# A helical minibinder against a ribosomal subunit interface protein

The starting design is an 83-residue minibinder that lays its third helix across the strands of a Bacteroidota ribosomal subunit interface protein, with its second helix alongside. All structures and outcomes here are computed predictions, not measurements.

Target: MNVQIHSVRFDADKKLIDFVHQKLDKLTHVGDGIVNVEVYLRLDKDQERKNKISEIKLDLRRGPLFARKQSKTFEEATDLAINALKRQITKYNQKKRGA

Starting binder: PLSPEGRREVKATAEFLIAEFPNKKLEVEFAERLIEAAEDGDDEDISDALFAAAAYYEHQNGGRHPPRVRRALRALKRLDSLV

Folding the sequences together gives this model.
Amino acid sequence: MNVQIHSVRFDADKKLIDFVHQKLDKLTHVGDGIVNVEVYLRLDKDQERKNKISEIKLDLRRGPLFARKQSKTFEEATDLAINALKRQITKYNQKKRGA
Amino acid sequence: PLSPEGRREVKATAEFLIAEFPNKKLEVEFAERLIEAAEDGDDEDISDALFAAAAYYEHQNGGRHPPRVRRALRALKRLDSLV
Repeated sequence: MNVQIHSVRFDADKKLIDFVHQKLDKLTHVGDGIVNVEVYLRLDKDQERKNKISEIKLDLRRGPLFARKQSKTFEEATDLAINALKRQITKYNQKKRGA
Repeated sequence: PLSPEGRREVKATAEFLIAEFPNKKLEVEFAERLIEAAEDGDDEDISDALFAAAAYYEHQNGGRHPPRVRRALRALKRLDSLV
């Protein structure tokens, strides 16, 4: 599983990058066949309040999945986006089995 | 929260996109997720489906589409902003 984390127009510190990596590892529990993960951390150009965006693209063998969440911190936005992806992966697996 | 009329617009837009891409497995799958979310999902399901579909279609063809398809993609983005 290849992981690419991009901080768009800001410098993400090591603690943030490590947090994102740790959370992405949790996806391996629910999604076999994840080939590539791209994370884009962005700042909404508005106020500092709730302006942290985490956008995640998962490349699965069946096709890609996408999520984007916005919050007061990148950590929270990333956690929310990963949770959304977990739900999509679970639906994927259920549709495959007819559940 | 998306109004009942907004949900109908999501469904109609997804049906249009299916018609534009009848032999495209992934395009159809993303549009079908929109219909499912609009019919049976909560606001979070709709928001997730709207973003995923918009991201997928913008990625396809380098983002180049006929005007009818571009209009549909703009509608999805507008609807996403209302959720």

The binder's Phe30, Ala55 and Tyr56 gather around target Phe66, while its Phe51 covers target Glu55 and Phe66 through Arg68. Binder Asp48 and Glu36 form salt bridges with target Lys69 and Lys95, respectively, and binder Arg33 hydrogen-bonds to target Tyr92.

## A54I and Y56F

Together, A54I and Y56F are predicted to bind better, and both carry forward. On helix 3, Phe56 keeps tyrosine's contacts with target Pro64 and Phe66, while position 54 makes no steady contact before or after. Shedding the hydroxyl may suit this nonpolar patch, though this variant cannot separate the swaps.

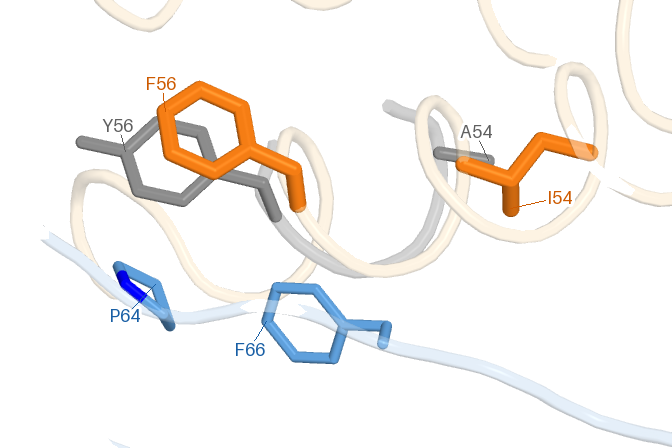
Y56F and A54I with target Pro64 and Phe66, showing old side chains in gray, new ones in orange and target residues in blue. Dashes in these pictures mark polar contacts in a single prediction; the discussion ignores those that don't recur across predictions.

## F51H

With F51H, predicted affinity falls sharply. Phenylalanine spans target Glu55, Phe66, Ala67 and Arg68, whereas the histidine variant cannot be placed reliably. A more polar ring may be harder to bury there.

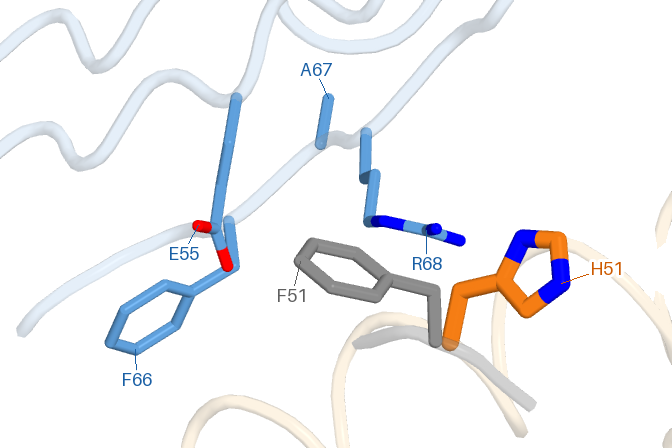
F51H beside target Glu55, Phe66, Ala67 and Arg68.

## F56R

F56R is computed to be strongly unfavorable. The ring against target Pro64 and Phe66 is gone, and no dependable binding mode emerges. A charge probably fits poorly on that hydrophobic surface.

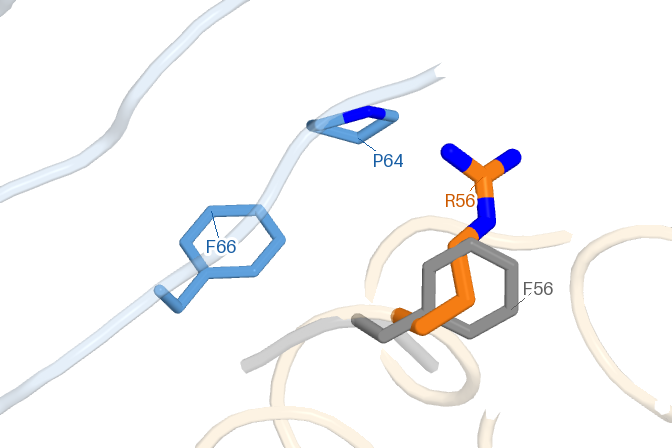
F56R with target Pro64 and Phe66.

## L26W

The L26W variant is predicted to bind worse. On helix 2, leucine only grazes target Arg62, Gly63, Pro64 and Tyr92. Tryptophan settles against the first two, and binder Glu29 gains a salt bridge to target Lys95, so the contacts do not explain the decline.

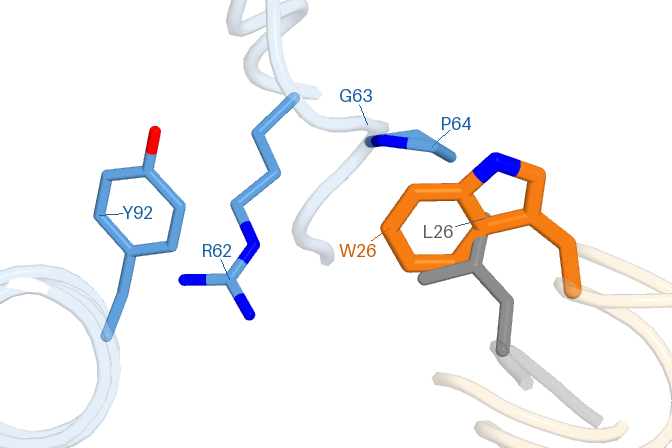
L26W near target Arg62, Gly63, Pro64 and Tyr92.

## L26P and F51D

Combining L26P with F51D lowers predicted affinity and leaves the binder's placement uncertain. Proline could disturb helix 2, and aspartate puts a charge where a ring lay against target Glu55 and Phe66. Either could be responsible.

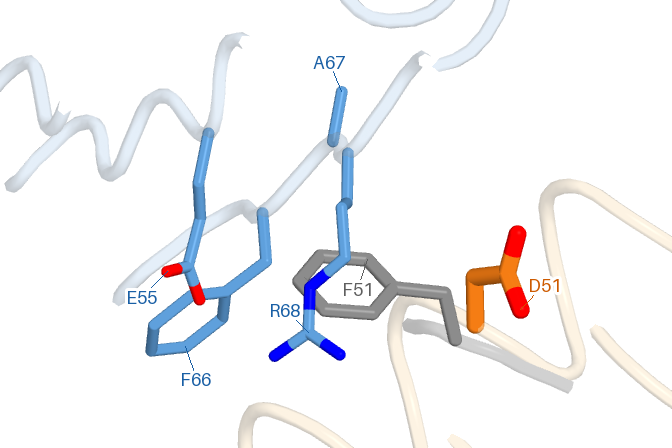
F51D with target Glu55, Phe66, Ala67 and Arg68.

## F56V

F56V is computed to be unfavorable. Valine still meets target Phe66 but no longer reaches Pro64, suggesting that this position needs size as well as hydrophobicity.

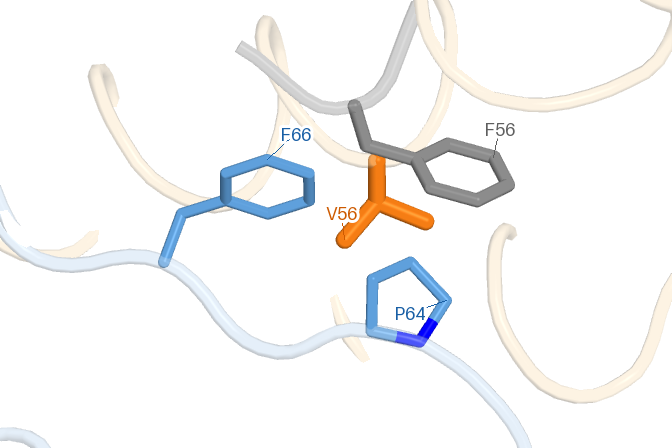
F56V beside target Pro64 and Phe66.

## H59N

H59N leaves predicted affinity about level, and the running best keeps histidine. His59, on helix 3, rests against target Phe66, which asparagine only brushes. That packing appears to matter little here.

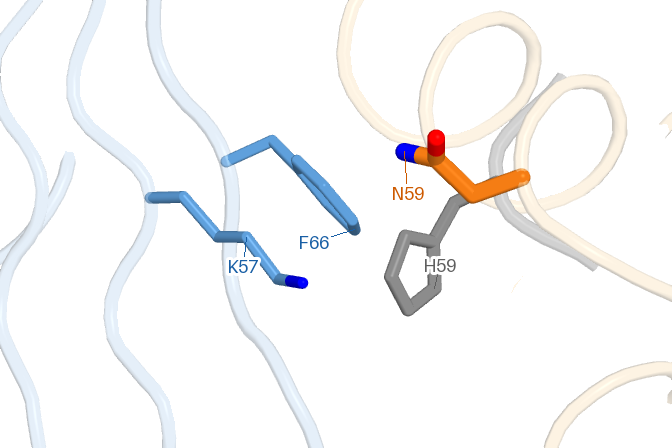
H59N with target Lys57 and Phe66.

## R33N

Predicted affinity rises with R33N, which joins the running best. Arginine reaches from helix 2 to lie against target Tyr92 and hydrogen-bond with it, while asparagine just skims target Lys91. Losing contacts does not explain a gain, but removing a positive charge near the target's lysines might.

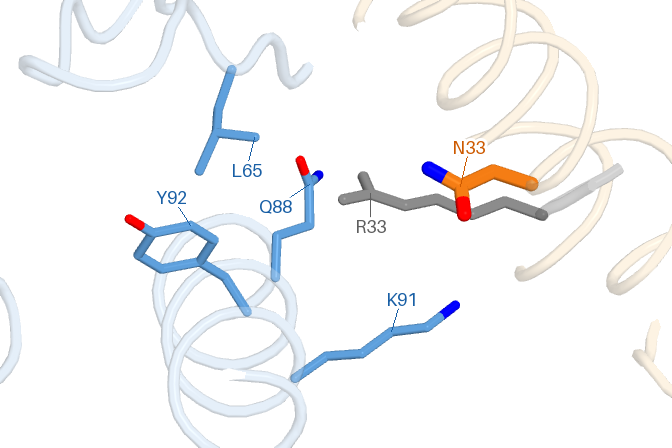
R33N near target Leu65, Gln88, Lys91 and Tyr92.

## F51D

On its own, F51D is predicted to bind far worse. Aspartate forms salt bridges with target Arg68 and Lys69 but gives up the ring's packing against Glu55, Phe66 and Ala67. The binder shifts: its Glu44 trades target Lys69 for Arg87, and its Glu29 and Glu36 lose their bridges to target Arg62 and Lys91. The new pairs may not repay the cost of stripping water from a carboxylate.

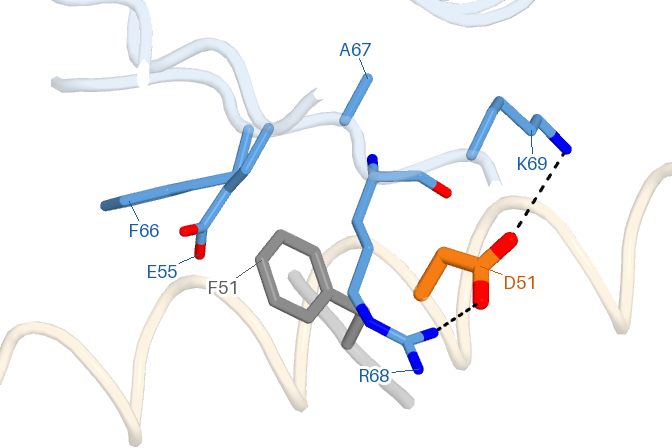
F51D among target Glu55, Phe66, Ala67, Arg68 and Lys69.

## E29Y and F56V

The pair E29Y and F56V is computed to be very unfavorable. On helix 2, tyrosine exchanges a salt bridge with target Arg62 for a glancing touch on Tyr92. Val56 again misses target Pro64, and binder His59 loses its hydrogen bond to target Lys57. F56V was already costly alone, so Tyr29's share is uncertain.

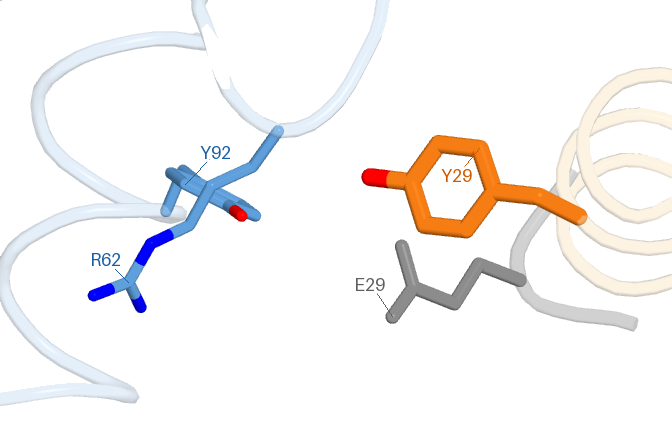
E29Y with target Arg62 and Tyr92.

## F56Y

Restoring tyrosine with F56Y lowers predicted affinity. Either ring contacts target Pro64 and Phe66, but binder Phe30 now leaves Phe66, and binder His59 loses its bond to target Lys57. New links from binder Glu32 and Asn33 to target Lys95 apparently do not compensate. The hydroxyl may unsettle the neighboring packing.

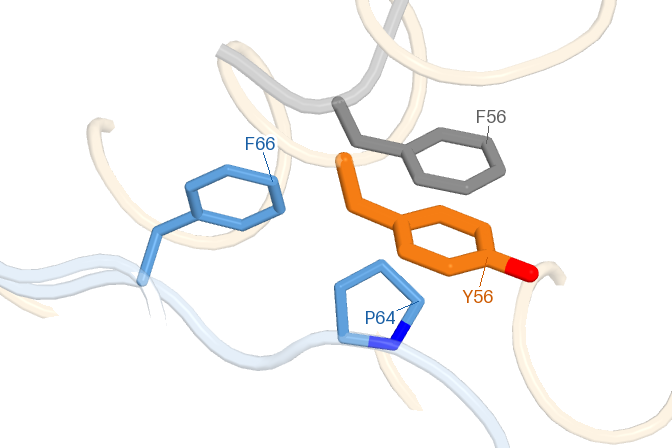
F56Y beside target Pro64 and Phe66.

## F51G

F51G is computed to be favorable and enters the running best. Glycine keeps only faint contact with target Ala67 and Arg68, and the binder shifts. Its Glu44 moves from target Lys69 to Arg87, its Ser47 hydrogen-bonds to Lys69, and its bridges to target Arg62 and Lys91 disappear.

F51D rearranges the same salt bridges, so that exchange alone cannot account for the gain. Glycine plausibly lets helix 3 settle against the strand without burying a polar side chain.

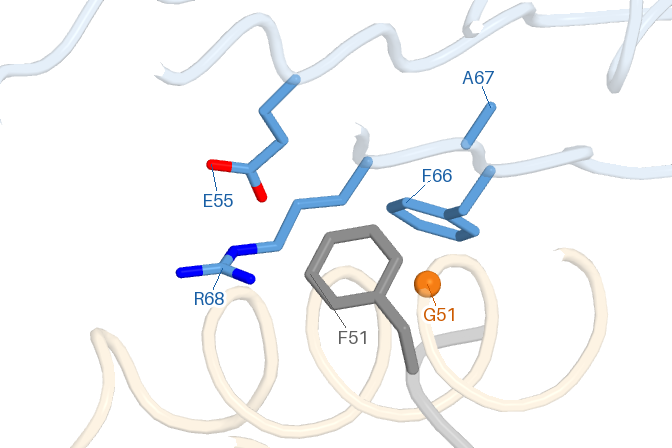
F51G with target Glu55, Phe66, Ala67 and Arg68.

## D48V and K77E

With D48V and K77E, predicted affinity falls steeply, and no reliable complex emerges. Asp48, on helix 3, had bridged target Lys69 and Arg87 while touching Ala84, and valine cannot pair with those charges. Lys77, on helix 4, had sat near target Arg68, where an acid should be welcome. Suspicion therefore falls on D48V, although neither swap is isolated.

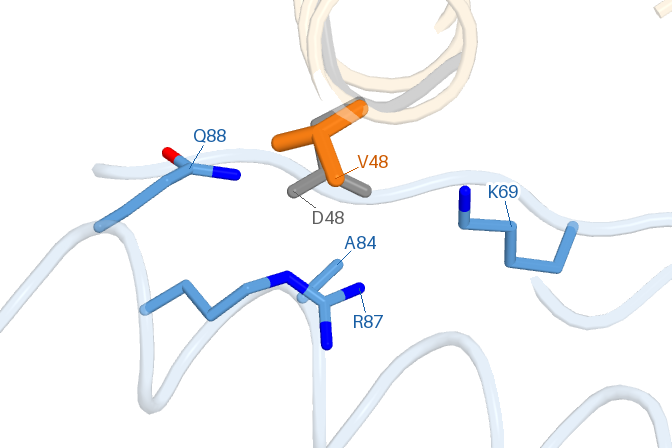
D48V, overlaid on the earlier design's pose, with target Lys69, Ala84, Arg87 and Gln88.

## E44A and I54Q

The variant carrying E44A and I54Q is predicted to bind worse. Alanine loses Glu44's packing and salt bridge with target Arg87. Ile54 by now lies against target Arg68, and glutamine keeps that contact and adds a hydrogen bond. Binder Glu58 gains target Arg42 and Glu55, while binder His59 lets go of target Lys57. The losses seem to outweigh the additions.

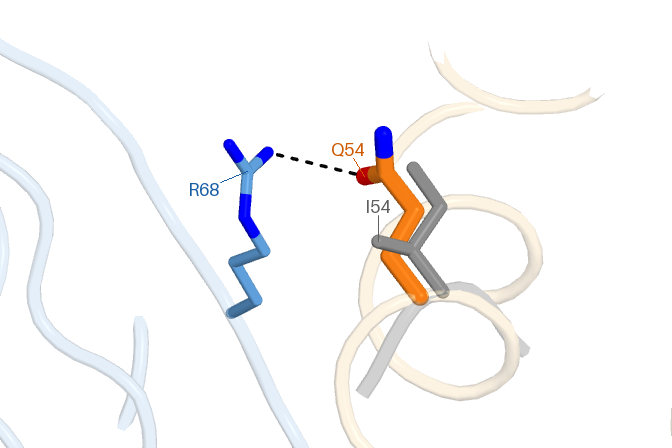
I54Q beside target Arg68.

## G51S and K77R

G51S with K77R is computed to be strongly unfavorable. Serine hydrogen-bonds to the backbone of target Arg68, but binder Asp48 comes away from target Ala84. Arg77 retains a positive charge near that same arginine. Crowding at position 51 or repulsion at 77 could each contribute.

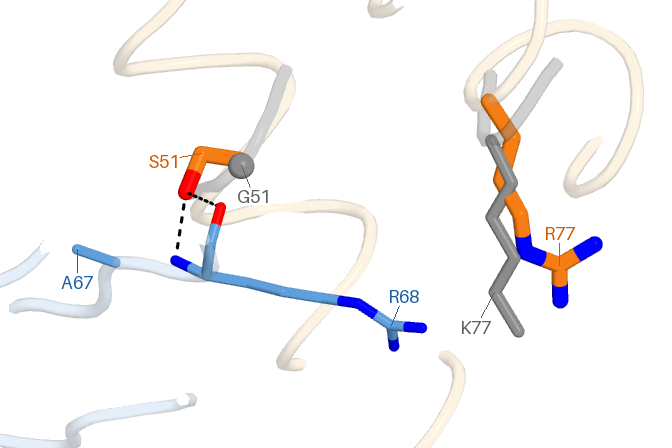
G51S and K77R with target Ala67 and Arg68.

## E44D and H59W

Predicted affinity falls with E44D and H59W. Asp44 keeps the charge but seems too short to hold target Arg87. Trp59 retains packing against target Lys57 and Phe66 without histidine's hydrogen bond, and binder Ala55 loses target Glu55. Binder Lys77 no longer sits near target Arg68, but any relief appears insufficient.

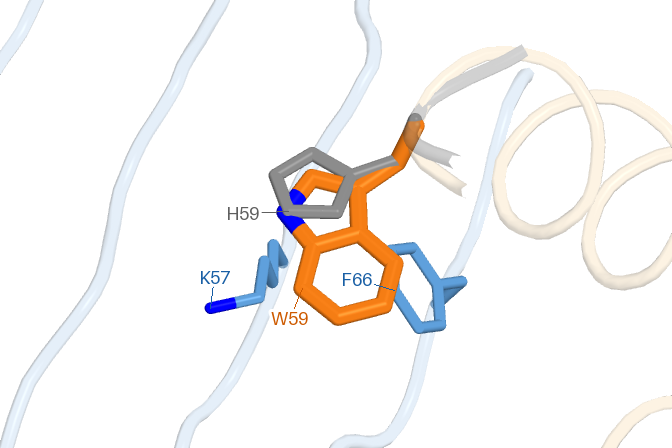
H59W beside target Lys57 and Phe66.

## E44L and A55W

Together, E44L and A55W are predicted to bind much worse. Leu44 touches target Arg87 but cannot form a salt bridge. Trp55 extends alanine's contacts with target Glu55 and Phe66 to Tyr40, Lys57 and Arg68, while binder His59 loses both its partners. The bulky ring may displace its neighbor, though the missing charge could matter as much.

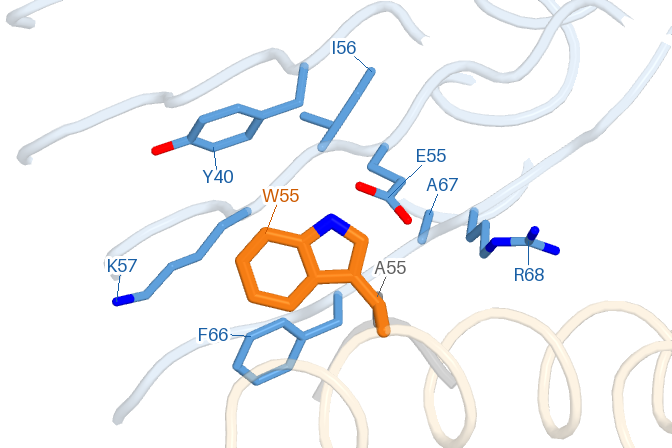
A55W among target Tyr40, Glu55, Lys57, Phe66 and Arg68.

## The overall best and what the target wants

The best design carries R33N, F51G, A54I and Y56F, and is predicted to bind far better than the start, with a confidently modelled interface.

Final binder: PLSPEGRREVKATAEFLIAEFPNKKLEVEFAENLIEAAEDGDDEDISDALGAAIAFYEHQNGGRHPPRVRRALRALKRLDSLV

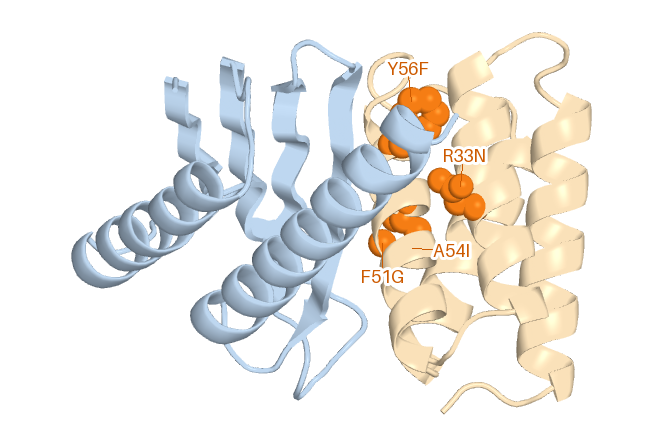
The final complex, with the target pale blue, the binder pale orange and side chains that differ from the start as orange spheres.

Helix 3 carries most of the interface. The predictions favor a nonpolar cluster around target Phe66, built from binder Phe30, Ala52, Ala55 and Phe56, with His59 reaching target Lys57 and Ile54 against target Arg68. At position 56 they prefer phenylalanine to tyrosine, valine or arginine. At 51 they favor glycine, then phenylalanine, over histidine or aspartate, and at 33 asparagine over arginine.

Beside this cluster, the predictions favor acids facing the target's basic residues: Glu44 toward Arg87, and Asp48 between Lys69 and Arg87. Variants that remove or shorten these acids, put serine at 51 or enlarge Ala55 to tryptophan are all predicted to bind worse. Those swaps look best avoided, although each is seen only alongside another.